Mutational analysis of a nanobody designed against the PpiC domain of PrsA

The target was the PpiC domain of the foldase protein PrsA from Clostridium botulinum: PNTMNVSHILVKTEDEAKKVKKRLDAKEDFAKVAKEVSQDGSKDKGGLLGDISYSDSNLDPTFLKAAIALKEGAISNPVHTQFGYHIIKINS

The starting binder was a nanobody, numbered sequentially here rather than by an antibody scheme: QLQLVESGGGLVQAGGSLRLSCTASGSSSDLGWFRQGPGKEREFVAYINYYFGIAYYADSVKGRFTISRDNAKNTLYLQMNSLKSEDTAVYYCAALNILTKRPSVWGKGTRVTVSS

All structures and effects on binding described below were computed, and none was measured.

The first variant changed the binder's serine 28 to glycine, serine 29 to isoleucine, asparagine 49 to glycine and isoleucine 98 to valine, and its predicted binding was weaker than that of the starting design. The two serines had only grazed the target, whereas Asn49 lay against target Phe83 and Ile98 against target Asn58, Leu59, Asp60 and Phe83. Shortening these two side chains may have loosened the packing around Phe83, but the variant could not be placed reliably, and the starting design remained the parent sequence.

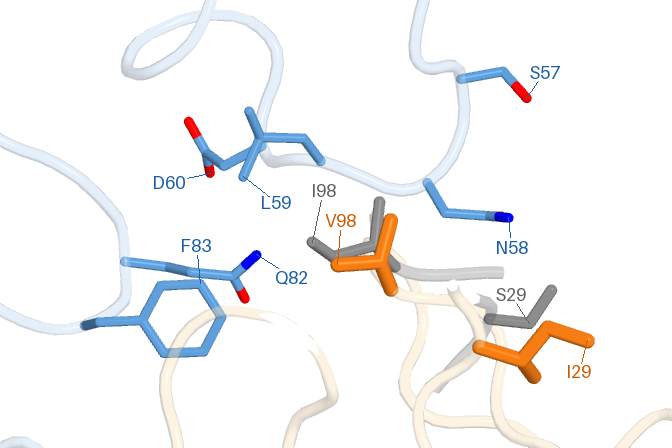
Isoleucine 98 to valine and serine 29 to isoleucine near target Asn58, Leu59 and Phe83, with old side chains gray, new ones orange and target residues blue. Each close-up shows one of several predicted models, with close polar atoms joined by dashes; only those that persist from model to model count as bonds in the text.

Mutating tyrosine 51 to leucine, phenylalanine 52 to histidine, isoleucine 54 to methionine and leucine 99 to tyrosine was predicted to diminish binding greatly. In the parent sequence, Tyr51 rested on target Ile52, Asp56, Asn58 and Leu59, and Phe52 sat among target His8, Asp40, Leu49, Phe63, Phe83 and His86. Binder Ile54 met target Asp40 and Phe83, while Leu99 met target Pro61. No dependable complex emerged. Replacing both large rings was a plausible cause, although the mutations could not be judged separately.

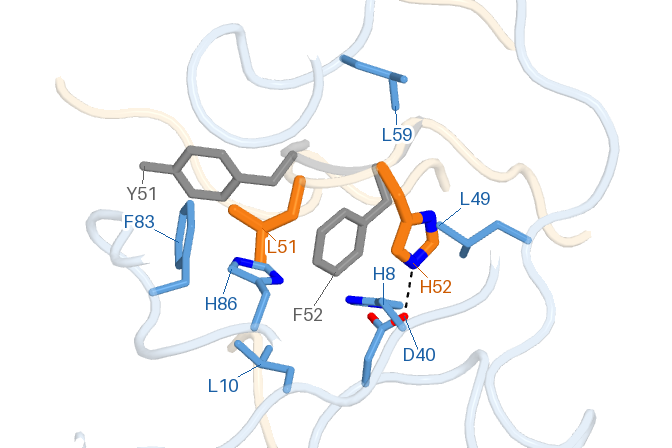
Phenylalanine 52 to histidine and tyrosine 51 to leucine near target His8, Leu49 and Phe83, with the parent overlaid on the new pose.

With tyrosine 51 to histidine as the only mutation, predicted affinity decreased. Besides packing against the target, the tyrosine had formed a hydrogen bond to its Asp56. Histidine is also aromatic and can donate a hydrogen bond, but it is shorter and more polar, so it perhaps could not both cover the nonpolar surface and reach the aspartate. Its own contacts were uncertain.

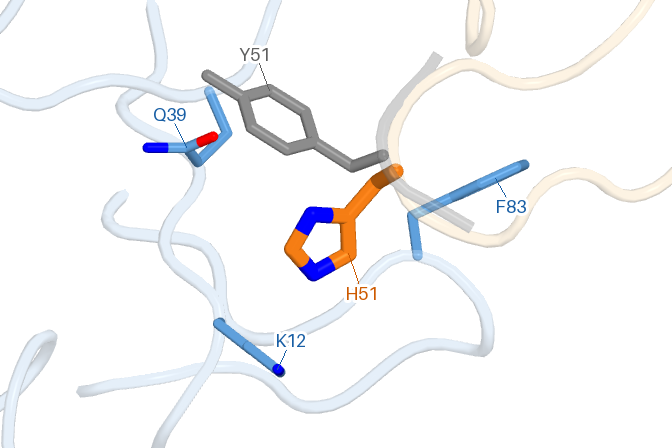
Tyrosine 51 to histidine with target Lys12, Gln39 and Phe83, the parent superimposed on the new pose.

The variant carrying serine 29 to tyrosine was inferior by the score. Where the serine had just brushed target Asn58, the tyrosine lay against target Gly41 and formed hydrogen bonds to that residue's backbone and to target Asp44. These contacts belonged to a different placement of the nanobody, so they were not simple additions to the existing interface.

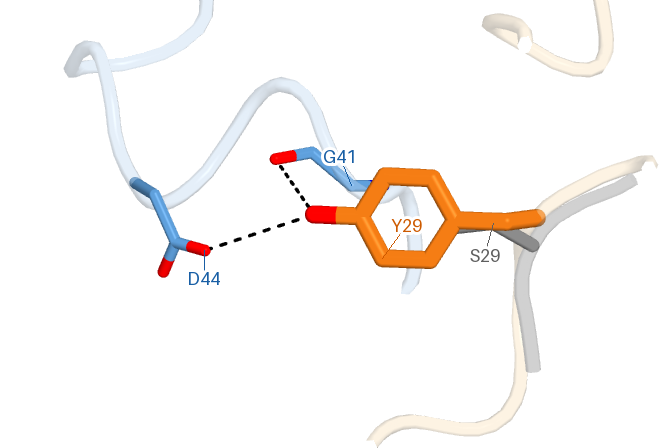
Serine 29 to tyrosine beside target Gly41 and Asp44, with the parent overlaid on the new pose.

Tyrosine 47 to tryptophan, phenylalanine 52 to tyrosine, isoleucine 54 to histidine and lysine 101 to leucine together made predicted binding much weaker. Binder Tyr47 had made only marginal contact with target Phe83, but Lys101 had formed a hydrogen bond to target Gln82, which a leucine side chain cannot do. The mutations at 52 and 54 also added polar groups where hydrocarbon had met target Phe83. Either effect might have contributed, though there was no trustworthy structure to distinguish them.

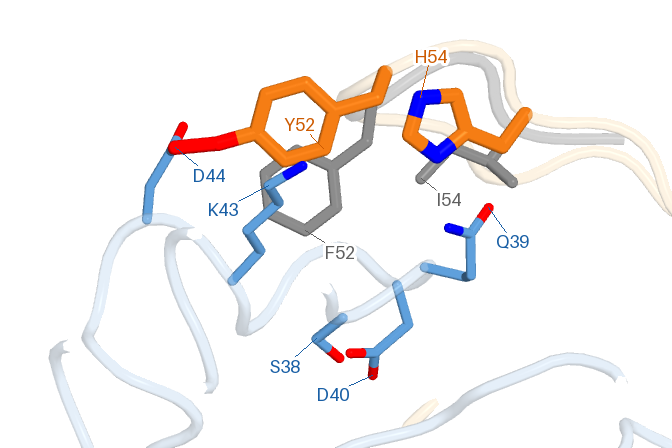
Phenylalanine 52 to tyrosine and isoleucine 54 to histidine with target Gln39, Asp40 and Lys43, the parent superimposed on the new pose.

Changing tyrosine 51 to asparagine caused a large decrease in predicted affinity and left the binding mode unresolved. Asparagine can form hydrogen bonds, but it has neither the reach of tyrosine nor a ring to lay against target Ile52 and Leu59. That it fared worse than histidine suggested that a broad aromatic surface mattered at this position.

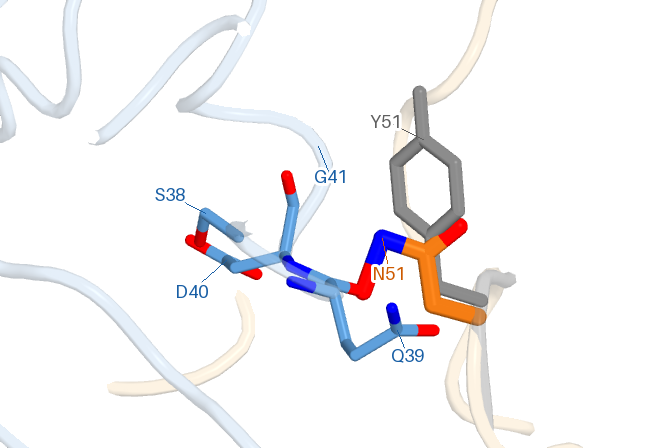
Tyrosine 51 to asparagine near target Ser38 through Gly41, with the parent overlaid on the new pose.

The single mutation of phenylalanine 52 to glutamine was predicted to diminish binding severely. The phenyl ring had occupied a site rich in aromatic target residues, including Phe63, Phe83 and His86, while its backbone formed a hydrogen bond with the backbone of target Gly41. A flexible, polar amide was probably a poor match for such surroundings, and no convincing placement was found.

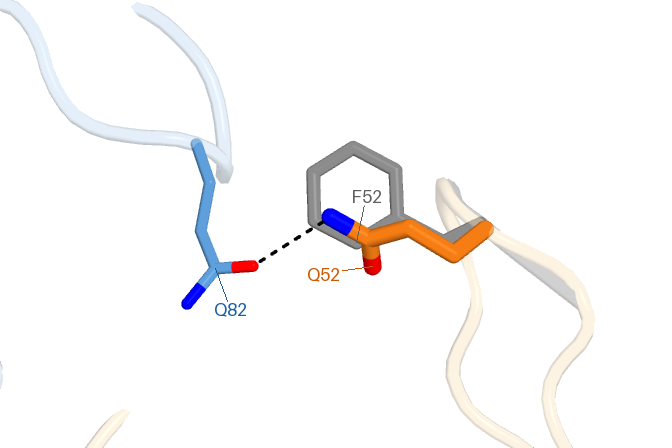
Phenylalanine 52 to glutamine with target Gln82, the parent superimposed on the new pose.

A variant combining serine 28 to arginine, serine 29 to tyrosine, asparagine 49 to glycine and isoleucine 98 to valine was predicted to bind worse. Its contacts could not be assigned with confidence. Like the first variant, it trimmed two side chains that had bordered target Phe83, and it also contained Tyr29, which had been unfavorable alone. It therefore said little about Arg28 or Val98 individually.

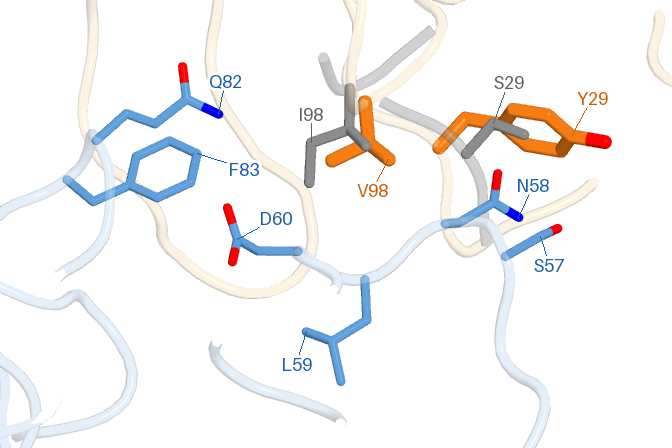
Isoleucine 98 to valine and serine 29 to tyrosine near target Asn58, Leu59, Asp60 and Phe83.

Serine 29 to isoleucine, isoleucine 54 to leucine and isoleucine 98 to threonine gave a variant that was slightly superior by the score. Ile29 now packed against target Asn58, and the neighboring binder Ser28 gained a backbone hydrogen bond to the same residue. Leu54 preserved the contacts with target Asp40 and Phe83. Thr98 gave up the packing of isoleucine for a hydrogen bond to the backbone of target Asn58, keeping its backbone bond to target Gln82. Gains and losses may have nearly cancelled. This variant became the parent sequence.

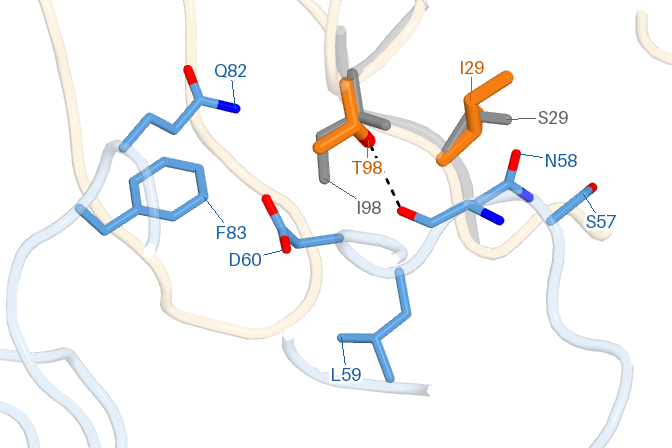
Isoleucine 98 to threonine and serine 29 to isoleucine near target Asn58, Asp60 and Gln82.

Mutation of serine 28 to glutamate, tyrosine 51 to isoleucine, threonine 98 to leucine and lysine 101 to arginine left predicted binding far weaker than that of the new parent sequence. No reliable complex was obtained. Isoleucine could not reproduce the hydrogen bond from Tyr51 to target Asp56, and Glu28 might have been repelled by the aspartates flanking target Asn58. Given the earlier single mutations, loss of the tyrosine was a likely contributor.

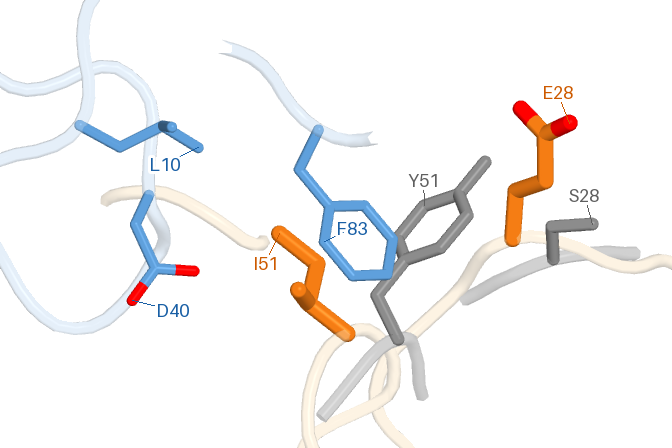
Tyrosine 51 to isoleucine and serine 28 to glutamate with target Leu10, Asp40 and Phe83, the parent overlaid on the new pose.

Together, serine 28 to arginine, glycine 53 to isoleucine, threonine 98 to valine and arginine 102 to glutamate were predicted to boost binding. Arg28 kept the backbone hydrogen bond to target Asn58 and added a bond to the backbone of target Asp51, plausibly through its greater reach. Ile53 lay against target Gly41, where glycine had made no stable contact. Val98 replaced the threonine's hydrogen bond to target Asn58 with packing and remained bonded to target Gln82. Position 102 made no persistent contact before or after. The gain could not be assigned to one mutation, and all four were carried forward.

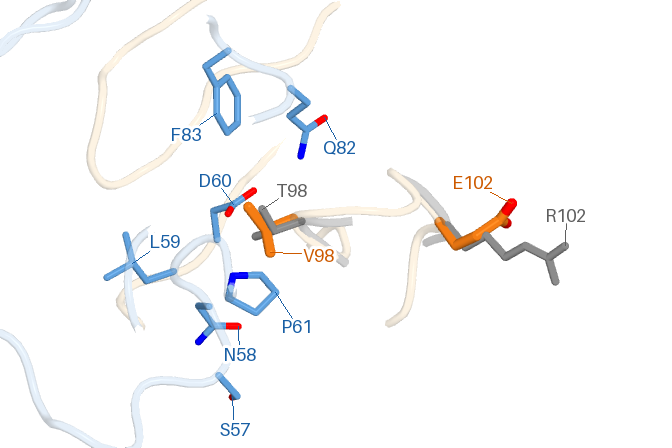
Threonine 98 to valine and arginine 102 to glutamate, shown with target Asn58, Pro61 and Gln82.

When isoleucine 53 was mutated to glutamine, predicted affinity increased, and Gln53 entered the parent sequence. Both side chains lay against target Gly41, and elsewhere binder Phe52 lost a contact with target Leu59, so the contacts did not explain the gain. A polar amide may simply have been better suited to this hydrophilic target loop.

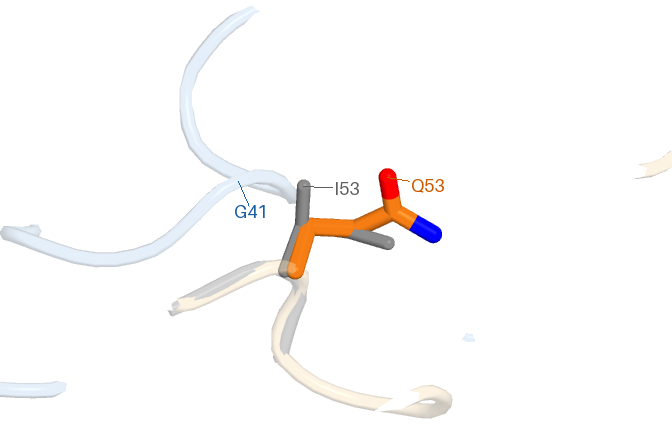
Isoleucine 53 to glutamine beside target Gly41.

The variant with arginine 28 to threonine, tyrosine 51 to histidine, valine 98 to serine and lysine 101 to threonine was far inferior by the score. In the parent sequence, Val98 now lay against target Asn58, Leu59 and Asp60, a surface that serine would be expected to cover poorly. The threonines were probably too short to reach target Asp51 and Gln82, and His51 had already been unfavorable alone. The modelled complex was too uncertain to confirm these losses.

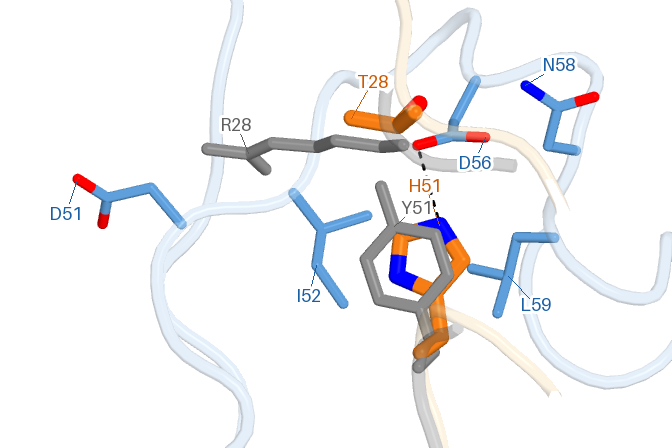
Tyrosine 51 to histidine and arginine 28 to threonine near target Asp51, Ile52, Asp56 and Asn58.

After asparagine 49 to isoleucine, tyrosine 51 to asparagine and phenylalanine 52 to arginine were introduced, predicted affinity decreased sharply, and the nanobody had no well-defined position. Both central aromatic rings were gone, and keeping the old arrangement would presumably have buried a charge beside target Leu49 and Phe63. Any effect of replacing Asn49, which had touched target Phe83, could not be separated from these changes.

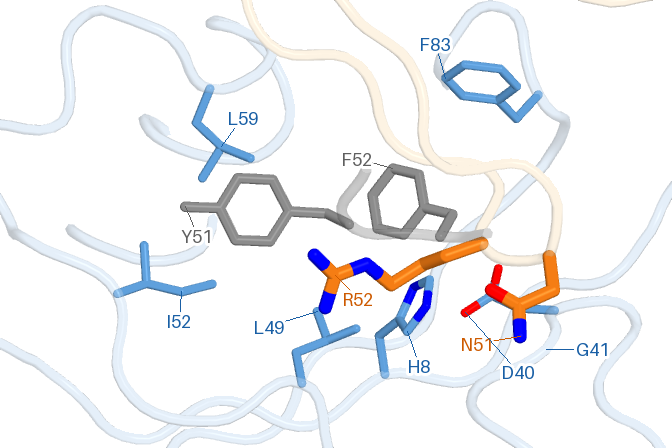
Phenylalanine 52 to arginine and tyrosine 51 to asparagine near target His8, Asp40, Leu49 and Ile52.

With leucine 99 to phenylalanine, the nanobody was predicted to bind much worse. The ring kept the contact with target Pro61 and added one with target Asp60, while binder Arg28 gained a salt bridge to target Asp56. However, Arg28 lost its hydrogen bond to the backbone of target Asp51, and binder Ile29 and Val98 both ceased to pack against target Asn58. The bulkier side chain appeared to have shifted the binder loops, at a cost that the new contacts did not repay.

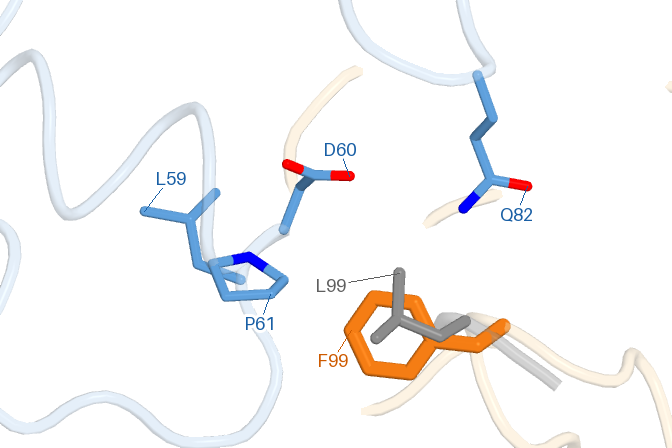
Leucine 99 to phenylalanine near target Leu59, Asp60, Pro61 and Gln82.

Phenylalanine 52 to leucine, tyrosine 56 to lysine, valine 98 to lysine and leucine 99 to asparagine jointly made predicted binding far weaker. Binder Tyr56 had by then only skimmed target Phe83, but the other three residues had supplied nonpolar packing. Leucine may have underfilled the aromatic site, while Lys98 and Asn99 were probably poor partners for target Leu59 and Pro61. The new contacts could not be established.

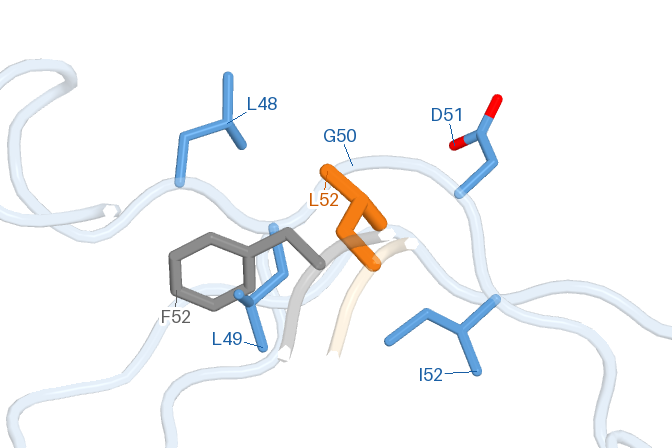
Phenylalanine 52 to leucine near target Leu48 through Ile52, with the parent overlaid on the new pose.

On its own, phenylalanine 52 to valine was predicted to diminish binding greatly, and it yielded no credible complex. Valine is hydrophobic but was probably too small to span the site formed by target His8, Leu49, Phe63, Phe83 and His86. Taken with the glutamine variant, this suggested that the site favored a large, flat, nonpolar side chain.

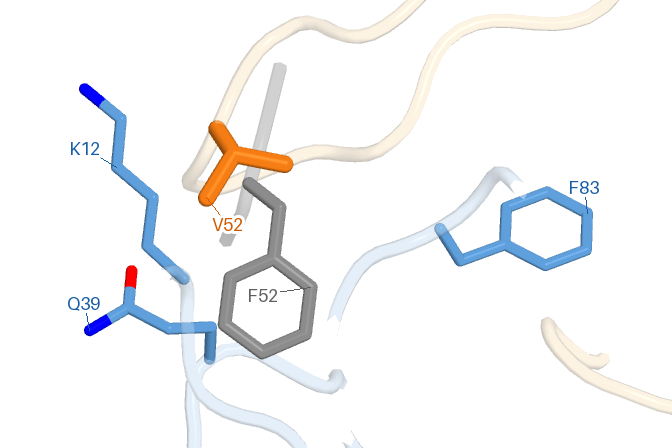
Phenylalanine 52 to valine with target Lys12, Gln39 and Phe83, the parent superimposed on the new pose.

The best design overall was the one obtained on introducing Gln53. It differed from the start by serine 28 to arginine, serine 29 to isoleucine, glycine 53 to glutamine, isoleucine 54 to leucine and isoleucine 98 to valine. Its predicted binding was far stronger than that of the starting design, although the interface was modelled with only moderate confidence.

Its sequence was: QLQLVESGGGLVQAGGSLRLSCTASGSRIDLGWFRQGPGKEREFVAYINYYFQLAYYADSVKGRFTISRDNAKNTLYLQMNSLKSEDTAVYYCAALNVLTKEPSVWGKGTRVTVSS

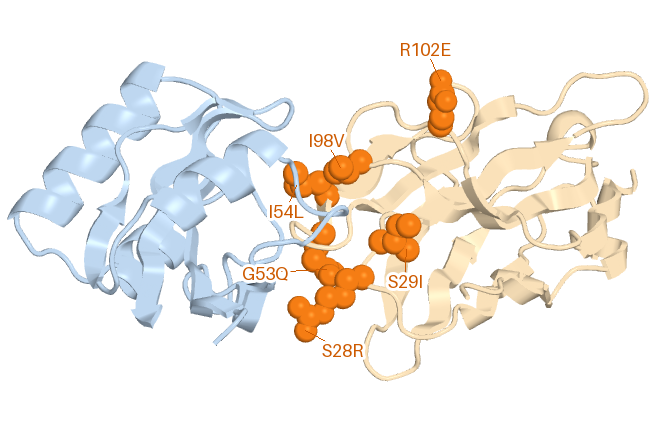
The whole final complex, with the target pale blue, the binder pale orange and side chains that differ from the start as orange spheres.

Against this target, the predictions favored an interface built on two adjacent aromatic residues of the binder. Phe52 filled the site around target Phe63, Phe83 and His86, and Tyr51 covered target Ile52 and Leu59 while forming a hydrogen bond to target Asp56. Every variant lacking either was predicted to bind worse. Around them, the favored binder placed aliphatic side chains at 29 and 98 against target Asn58, at 54 against target Phe83 and at 99 against target Pro61. It used the long hydrogen bond donors Arg28 and Lys101 to reach target Asp51 and Gln82, kept Asn49 beside target Phe83, and fared better with glutamine than isoleucine at 53. Most of these peripheral preferences came from combined mutations and were correspondingly less certain. The predictions argued against smaller or more polar residues at binder positions 51 and 52, and against bulky rings at 29 and 99, whose new contacts came at the expense of the existing arrangement.